The target is ubiquitin-like-specific protease ESD4 isoform X1 from Lolium perenne, possibly a single domain of it.

Target sequence: MAMQIFLPLNRGLHWYAAVIIPEERDIQILNSIPSMEPGDELQHTLEGIAAYLRMAEETLKEVSKSHKWPDYDVHLWNRTTIKNLPKQKDQSSCGLFVLLFIQYWTGKKLSKKNYTERCRHL

Starting binder: QPRIVIEIVEDDDGIVITGHAVRDGERYDPRGIPPARVVLPRDASPDDRAAALLIMEAIALLQSGLDSAIVEIIRRRQ

Predicted starting complex, target first:
Amino acid sequence: MAMQIFLPLNRGLHWYAAVIIPEERDIQILNSIPSMEPGDELQHTLEGIAAYLRMAEETLKEVSKSHKWPDYDVHLWNRTTIKNLPKQKDQSSCGLFVLLFIQYWTGKKLSKKNYTERCRHL
Amino acid sequence: QPRIVIEIVEDDDGIVITGHAVRDGERYDPRGIPPARVVLPRDASPDDRAAALLIMEAIALLQSGLDSAIVEIIRRRQ
């Protein structure tokens, strides 16, 4: 399992998650309402992270001499919308879906066993 | 002045790092955003863990609405 960075994001009244995966140089989009695509907030957040990484570059290289980041321009990385996700049918549950995605996303699929048990408690 | 509190939980699935802002002894979450997390493999090197902590700090500042201050804080550290 490689490093993964889970970012909950909001576009208007819709919550979704982005996953930064340095090993793949990729941003995965975990979205329970696919038609409500990310807007400028995703780009602005990734630019902020990229700016921080760029400014901290000397410290990061000193701290992690064997680091596995291909570069720090995460705002320029490819974005992959993940298709095999549960989809919400209403307009109010997106926050719950984001929490479940963040907790159970493995990089390739949701953990079905833990996801099922979690939903029974909700 | 907000401070960033970082929590690290290690289990069989890996190392999970979360962070949040605290102001005046209370959790400061003006945007109501669920916490981000950084996940590492169980065998992550100490170097990779240290880098993940720096990244989690930046993300916690962004989530707390302090994103414009991140550039200034980074500038001051250089």

Every structure and outcome here is a computed prediction, not a measurement.

## Candidate 1

Q: Binder Asp47 touches target Val63 and Ser64, while binder Glu57 and Arg77 lack steady partners. Would p.Asp47Asn, p.Glu57Asp and p.Arg77Pro be a step backward?

A: Yes, predicted binding worsens. Asn47 loses target Ser64, and the binder's last strand loses target Met55, perhaps because proline distorts it.

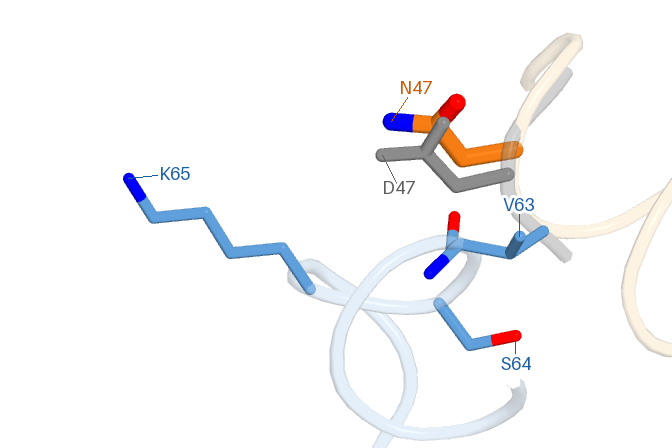
The p.Asp47Asn swap near target Val63 and Ser64, with the old side chain gray, the new one orange and target residues blue. Here and below, any dashes link polar atoms that lie close in one sampled model; the text follows the consensus of the predictions, so the two can differ.

## Candidate 2

Q: Binder Arg37 pairs its backbone with target Phe6 and touches Ile102; binder Leu66 has no steady partner. Will the target be bound less tightly after p.Arg37Leu and p.Leu66Asp?

A: No, more tightly in the prediction, making this the parent sequence. The binder repositions, and Leu37 lies against target Phe6 and Arg118. Leucine may suit this greasy, positively flanked spot better than arginine.

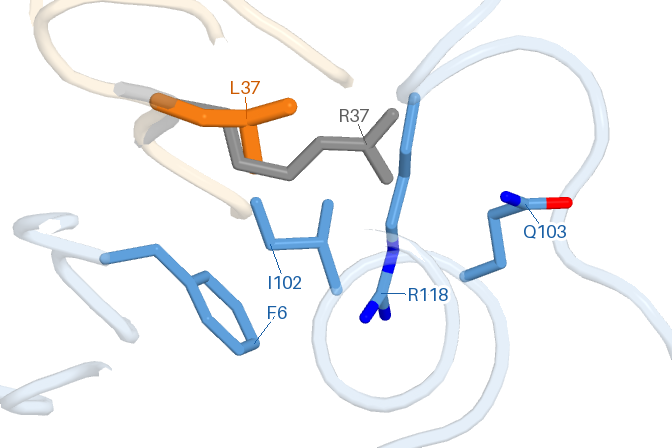
The p.Arg37Leu swap beside target Phe6, Ile102 and Arg118.

## Candidate 3

Q: Binder Val9 touches target Glu117, Ile33 and Pro35 meet target Pro8, and Leu37 meets target Phe6 and Arg118. With p.Val9Asp, p.Ile33Phe, p.Pro35Ala and p.Leu37Arg, does binding beat the parent sequence's?

A: No, it is predicted to be far weaker. Asp9 leaves target Glu117 and Arg37 leaves target Arg118, both possibly through like-charge repulsion.

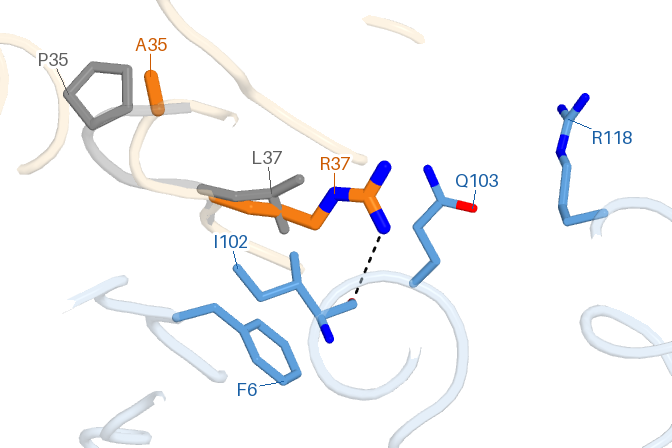
The p.Leu37Arg and p.Pro35Ala swaps, with target Phe6, Ile102 and Arg118.

## Candidate 4

Q: Binder Ile33 touches target Pro8, Trp15 and Leu99, Leu37 target Phe6, and Asp47 target Ser64; binder Arg76 nears target Arg120. In which direction do p.Ile33His, p.Leu37Trp, p.Asp47Thr and p.Arg76Trp push binding?

A: Steeply downward, as modelled. The binder moves, His33 keeps only target Trp15, and Trp37 stops nestling against target Phe6, perhaps being too bulky.

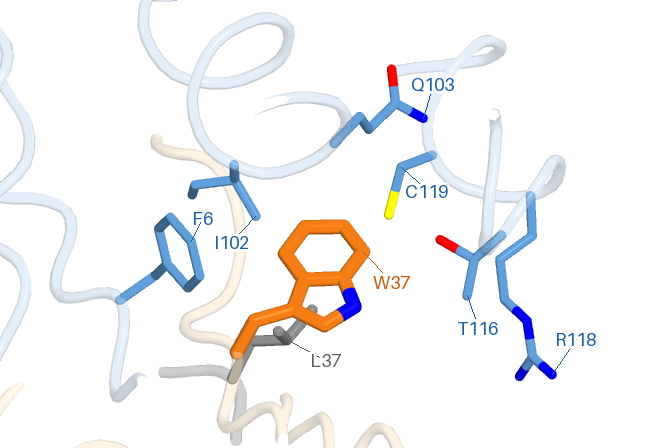
The p.Leu37Trp swap among target Phe6, Ile102, Gln103 and Arg118.

## Candidate 5

Q: Binder Leu61 grazes target Tyr52, Leu62 touches target Gly48 and Ile49, and binder Asp67 lacks a steady partner. Does the p.Leu61Arg, p.Leu62Ala and p.Asp67Pro variant outperform the parent sequence?

A: Yes, it is predicted to, and takes its place. All three new residues contact target Tyr52. Alanine plausibly makes room for the ring, while arginine and proline cover it.

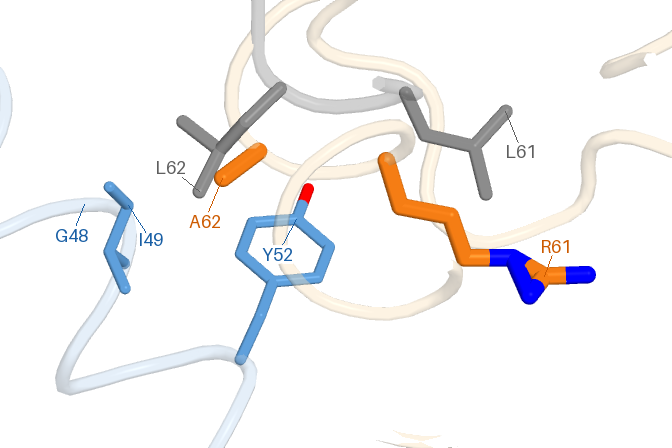
The p.Leu62Ala and p.Leu61Arg swaps by target Gly48, Ile49 and Tyr52.

## Candidate 6

Q: Binder Ile33 touches target Trp15, Val39 pairs with target Gln4, Ala52 grazes target Met3, and Ala62 meets target Ile49 and Tyr52. Evaluate p.Ile33Phe, p.Val39Ala, p.Ala52Thr and p.Ala62Lys: better binder, worse or equivalent?

A: A much worse predicted binder. Phe33 and Lys62 reach more of the target, but Ala39 loses its backbone bond and its hold on target Phe6, which may matter more.

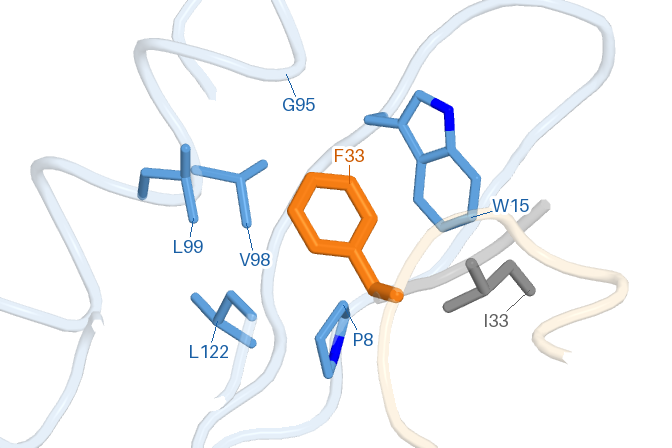
The p.Ile33Phe swap near target Pro8, Trp15 and Leu99, with the old binder laid onto the new pose.

## Candidate 7

Q: Binder His20 has no steady partner, Ala51 skims target Leu60, and Leu54 touches target Thr59, Leu60 and Val63. Would p.His20Tyr, p.Ala51Leu and p.Leu54Thr be a step backward?

A: No, the prediction is more like standing still, so the parent sequence stays. Leu51 reaches target Met3 and His67 while Thr54 gives up Val63, so gain and loss may cancel.

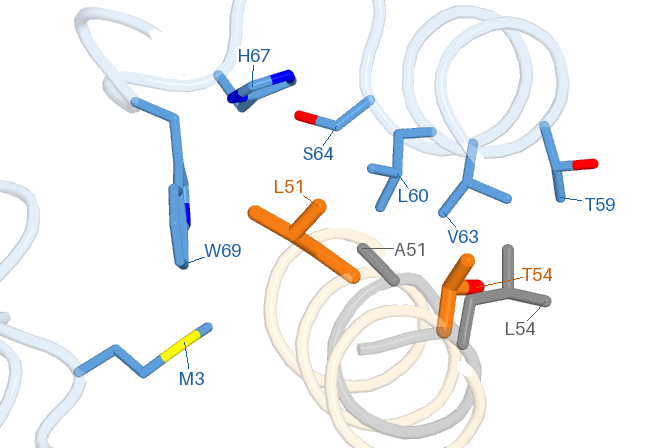
The p.Ala51Leu and p.Leu54Thr swaps near target Met3, Leu60 and Val63.

## Candidate 8

Q: Binder Pro35 brushes target Pro8, Asp48 hydrogen-bonds to target Ser64, and Arg61 rests against target Tyr52. Will binding be less tight after p.Pro35Ala, p.Asp48Gln and p.Arg61Glu?

A: Yes, less tight by prediction. Gln48 bonds to target Ser66 instead. Glu61 still meets target Tyr52, but a negative charge may suit that ring less.

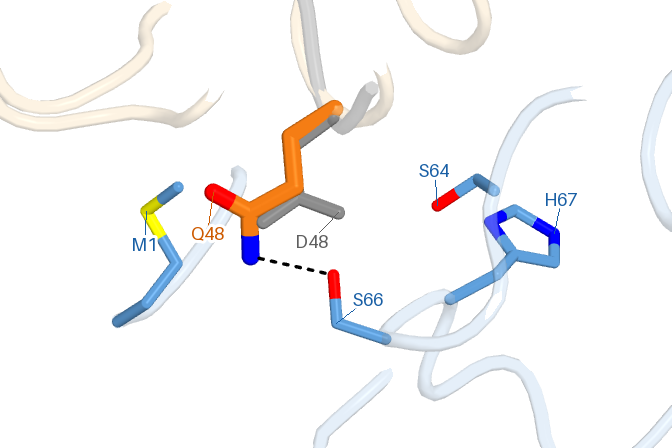
The p.Asp48Gln swap near target Met1, Ser64 and Ser66.

## Candidate 9

Q: Binder Leu40 touches target Met3, Pro41 touches target Met1, and binder Ile55 and Ala58 share target Leu53. With p.Leu40Ile, p.Pro41Thr, p.Ile55Tyr and p.Ala58Leu, is binding tighter than the parent sequence's?

A: No, the predicted result is far worse, and the binder cannot be reliably placed. Tyrosine and leucine probably overfill the space between the facing helices.

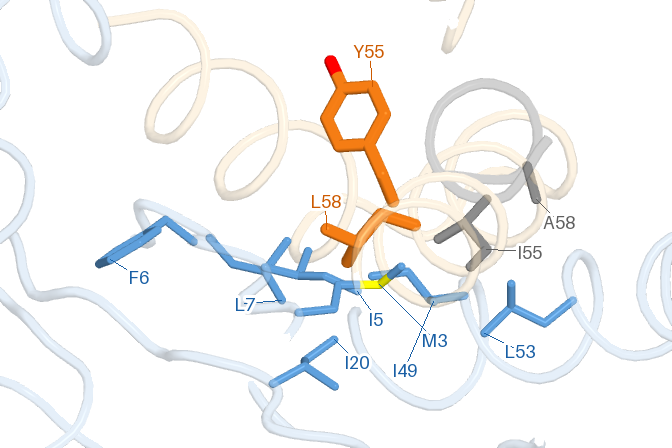
The p.Ile55Tyr and p.Ala58Leu variant laid onto the earlier pose, near target Ile5, Leu7 and Leu53.

## Candidate 10

Q: Binder Val39 pairs with target Gln4 and touches Phe6; binder Ala50 grazes target Val63. In which direction do p.Val39Thr and p.Ala50Met push binding?

A: Downward, in the prediction. Thr39 keeps both partners and Met50 leans on target Val63, so the contacts explain little. A hydroxyl beside target Phe6 may be unfavorable.

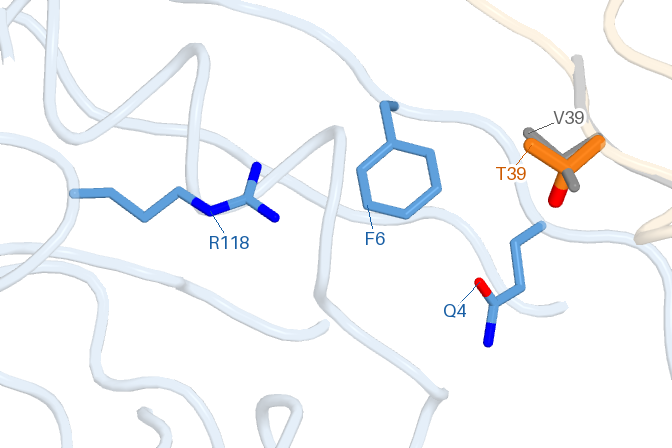
The p.Val39Thr swap beside target Gln4, Phe6 and Arg118.

## Candidate 11

Q: Binder Thr18 and His20 lack steady partners, while Leu54 touches target Thr59, Leu60 and Val63. Does the p.Thr18Val, p.His20Tyr and p.Leu54Thr variant outperform the parent sequence?

A: Yes, it outperforms as modelled and is carried forward. Val18 and Tyr20 both meet target His121, whose backbone now bonds to binder Arg27. Candidate 7 shared the other two swaps without gain, hinting at Val18, although it also carried Leu51.

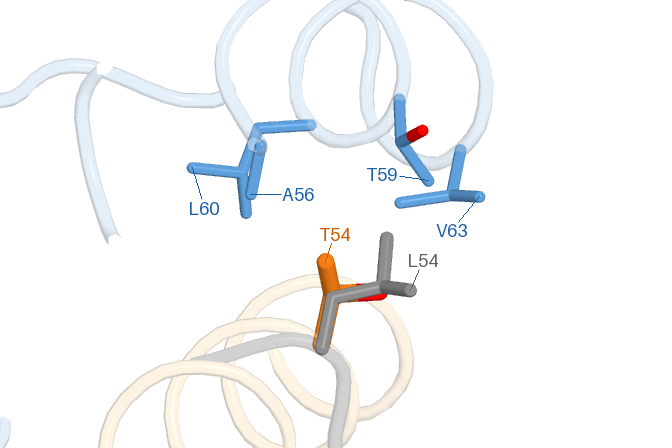
The p.Leu54Thr swap facing target Thr59, Leu60 and Val63.

## Candidate 12

Q: Binder Leu37 touches target Phe6, Ile102 and Arg118; binder Ala50 touches target Val63. Evaluate p.Leu37His and p.Ala50Asp: better, worse or equivalent?

A: A worse predicted binder. His37 keeps the backbone pairing but lies only against target Ile102, and Asp50 puts a charge beside target Val63. Both spots probably prefer nonpolar partners.

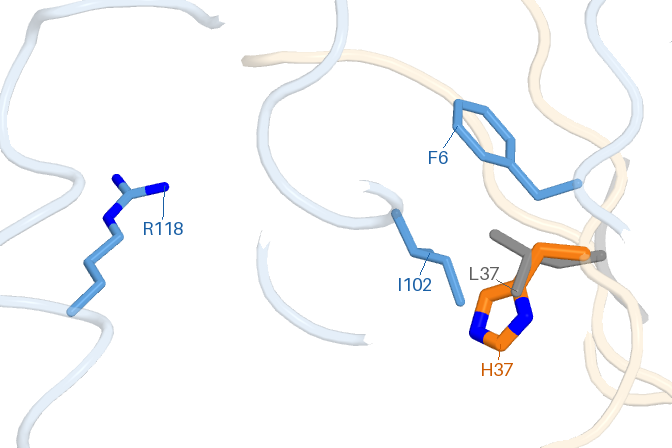
The p.Leu37His swap among target Phe6, Ile102 and Arg118.

## Candidate 13

Q: Binder Arg27 bonds to target His121's backbone, Ala52 grazes target Met3, and Ile59 touches target Ile5 and Ile49. Would p.Arg27His, p.Ala52Leu and p.Ile59Arg be a step backward?

A: Yes, a large predicted one, with no trustworthy arrangement of the complex. Burying arginine between the target's isoleucines is a plausible cause.

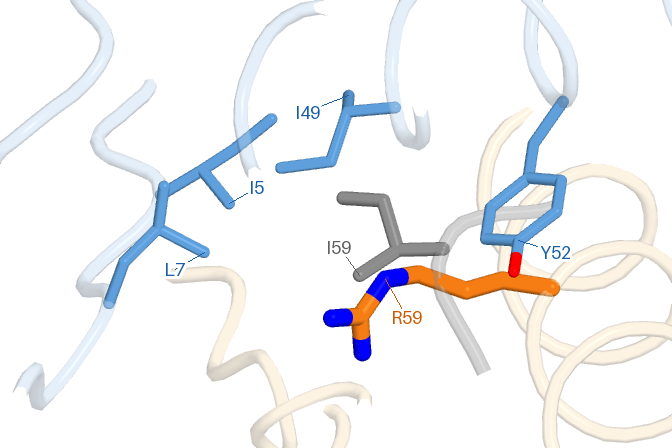
The p.Ile59Arg swap near target Ile5, Leu7 and Ile49.

## Candidate 14

Q: Binder Glu7 bonds to target His121, Asp11 brushes target Glu117, Ala51 skims target Leu60, and Ile55 touches target Met3, Leu53, Leu60 and Trp69. Will binding be less tight after p.Glu7Gln, p.Asp11Ser, p.Ala51Leu and p.Ile55Val?

A: No, tighter by prediction, giving a new parent sequence. Gln7 keeps the bond, and Leu51 fills the space among target Met3, Leu60, Val63, His67 and Trp69. The smaller Val55 may give it room that Candidate 7 lacked.

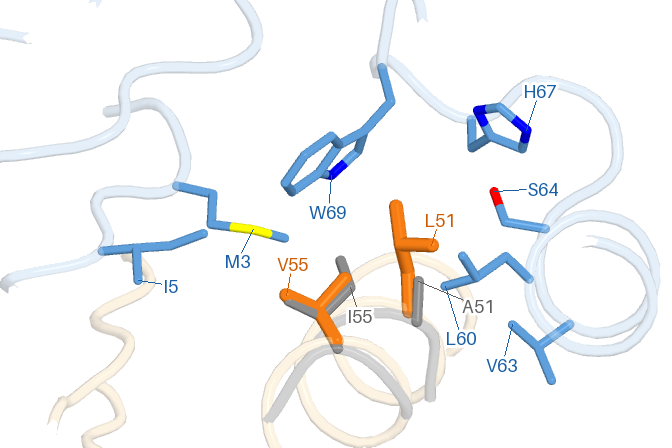
The p.Ala51Leu and p.Ile55Val swaps among target Met3, Leu60, His67 and Trp69.

## Candidate 15

Q: Binder Ile59 touches target Ile5 and Ile49; binder Arg76 grazes target His121. With p.Ile59Met and p.Arg76His, is binding tighter than the parent sequence's?

A: No, it is expected to be much weaker. Met59 keeps both partners, yet the hydrogen bonds to target His121 vanish. The local contacts do not show which swap is responsible.

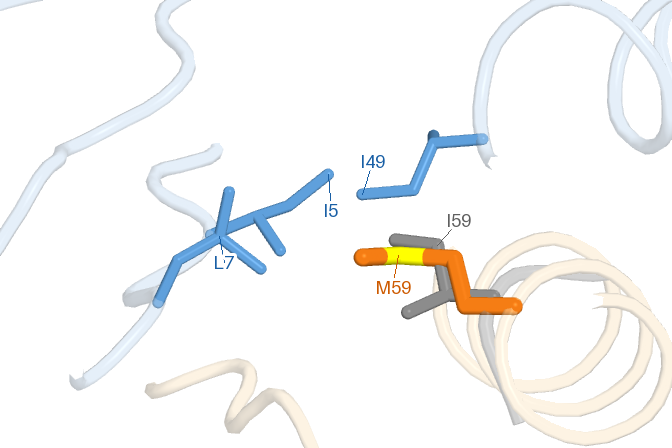
The p.Ile59Met swap beside target Ile5, Leu7 and Ile49.

## Candidate 16

Q: Binder Val16 touches target Glu117 and Arg118, Pro34 target Pro8 and Trp15, Pro41 target Met1, and Arg61 target Tyr52. In which direction do p.Val16Pro, p.Pro34Val, p.Pro41Lys and p.Arg61Val push binding?

A: Sharply downward, as computed. The binder shifts, Pro16 loses its partners, and Val34 moves to target Leu99. Proline may disrupt the strand, as the bonds to target His121 also disappear.

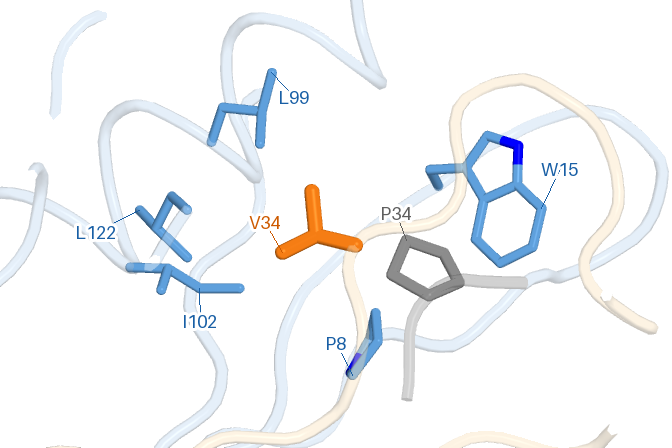
The p.Pro34Val swap near target Pro8, Trp15 and Leu99.

## What this target wants

Candidate 14 is the best design, with a confidently modelled interface and far better predicted binding than the start. It carries the swaps of Candidates 2, 5, 11 and 14.

Final binder: QPRIVIQIVESDDGIVIVGYAVRDGERYDPRGIPPALVVLPRDASPDDRALALTVMEAIARAQSGDPSAIVEIIRRRQ

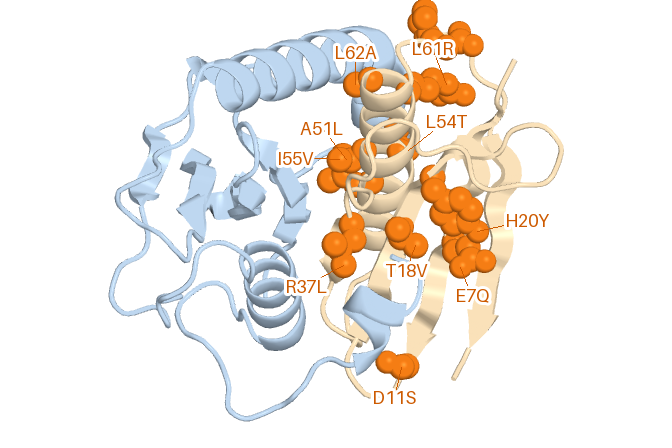
The final complex, target pale blue and binder pale orange, with side chains that differ from the start as orange spheres.

Because swaps came in groups, each preference is an inference. The predictions favor a binder strand paired with target Gln4 and Phe6, bearing nonpolar Leu37 and Val39, and preceded by Pro34 against target Trp15.

Along the binder helix, they favor Leu51 with a compact Val55 near target Leu60 and Trp69, Ile59 against target Ile5 and Ile49, and small Ala58 and Ala62 beside target Tyr52, which binder Arg61 and Pro67 help cover. Elsewhere, they favor binder Val16 against target Arg118, with binder Gln7 and Arg27 hydrogen-bonding to target His121.

They disfavor arginine, histidine or tryptophan at binder position 37, bulky residues at 55 and 58, replacing Ile59, charge against nonpolar patches, and new prolines within strands.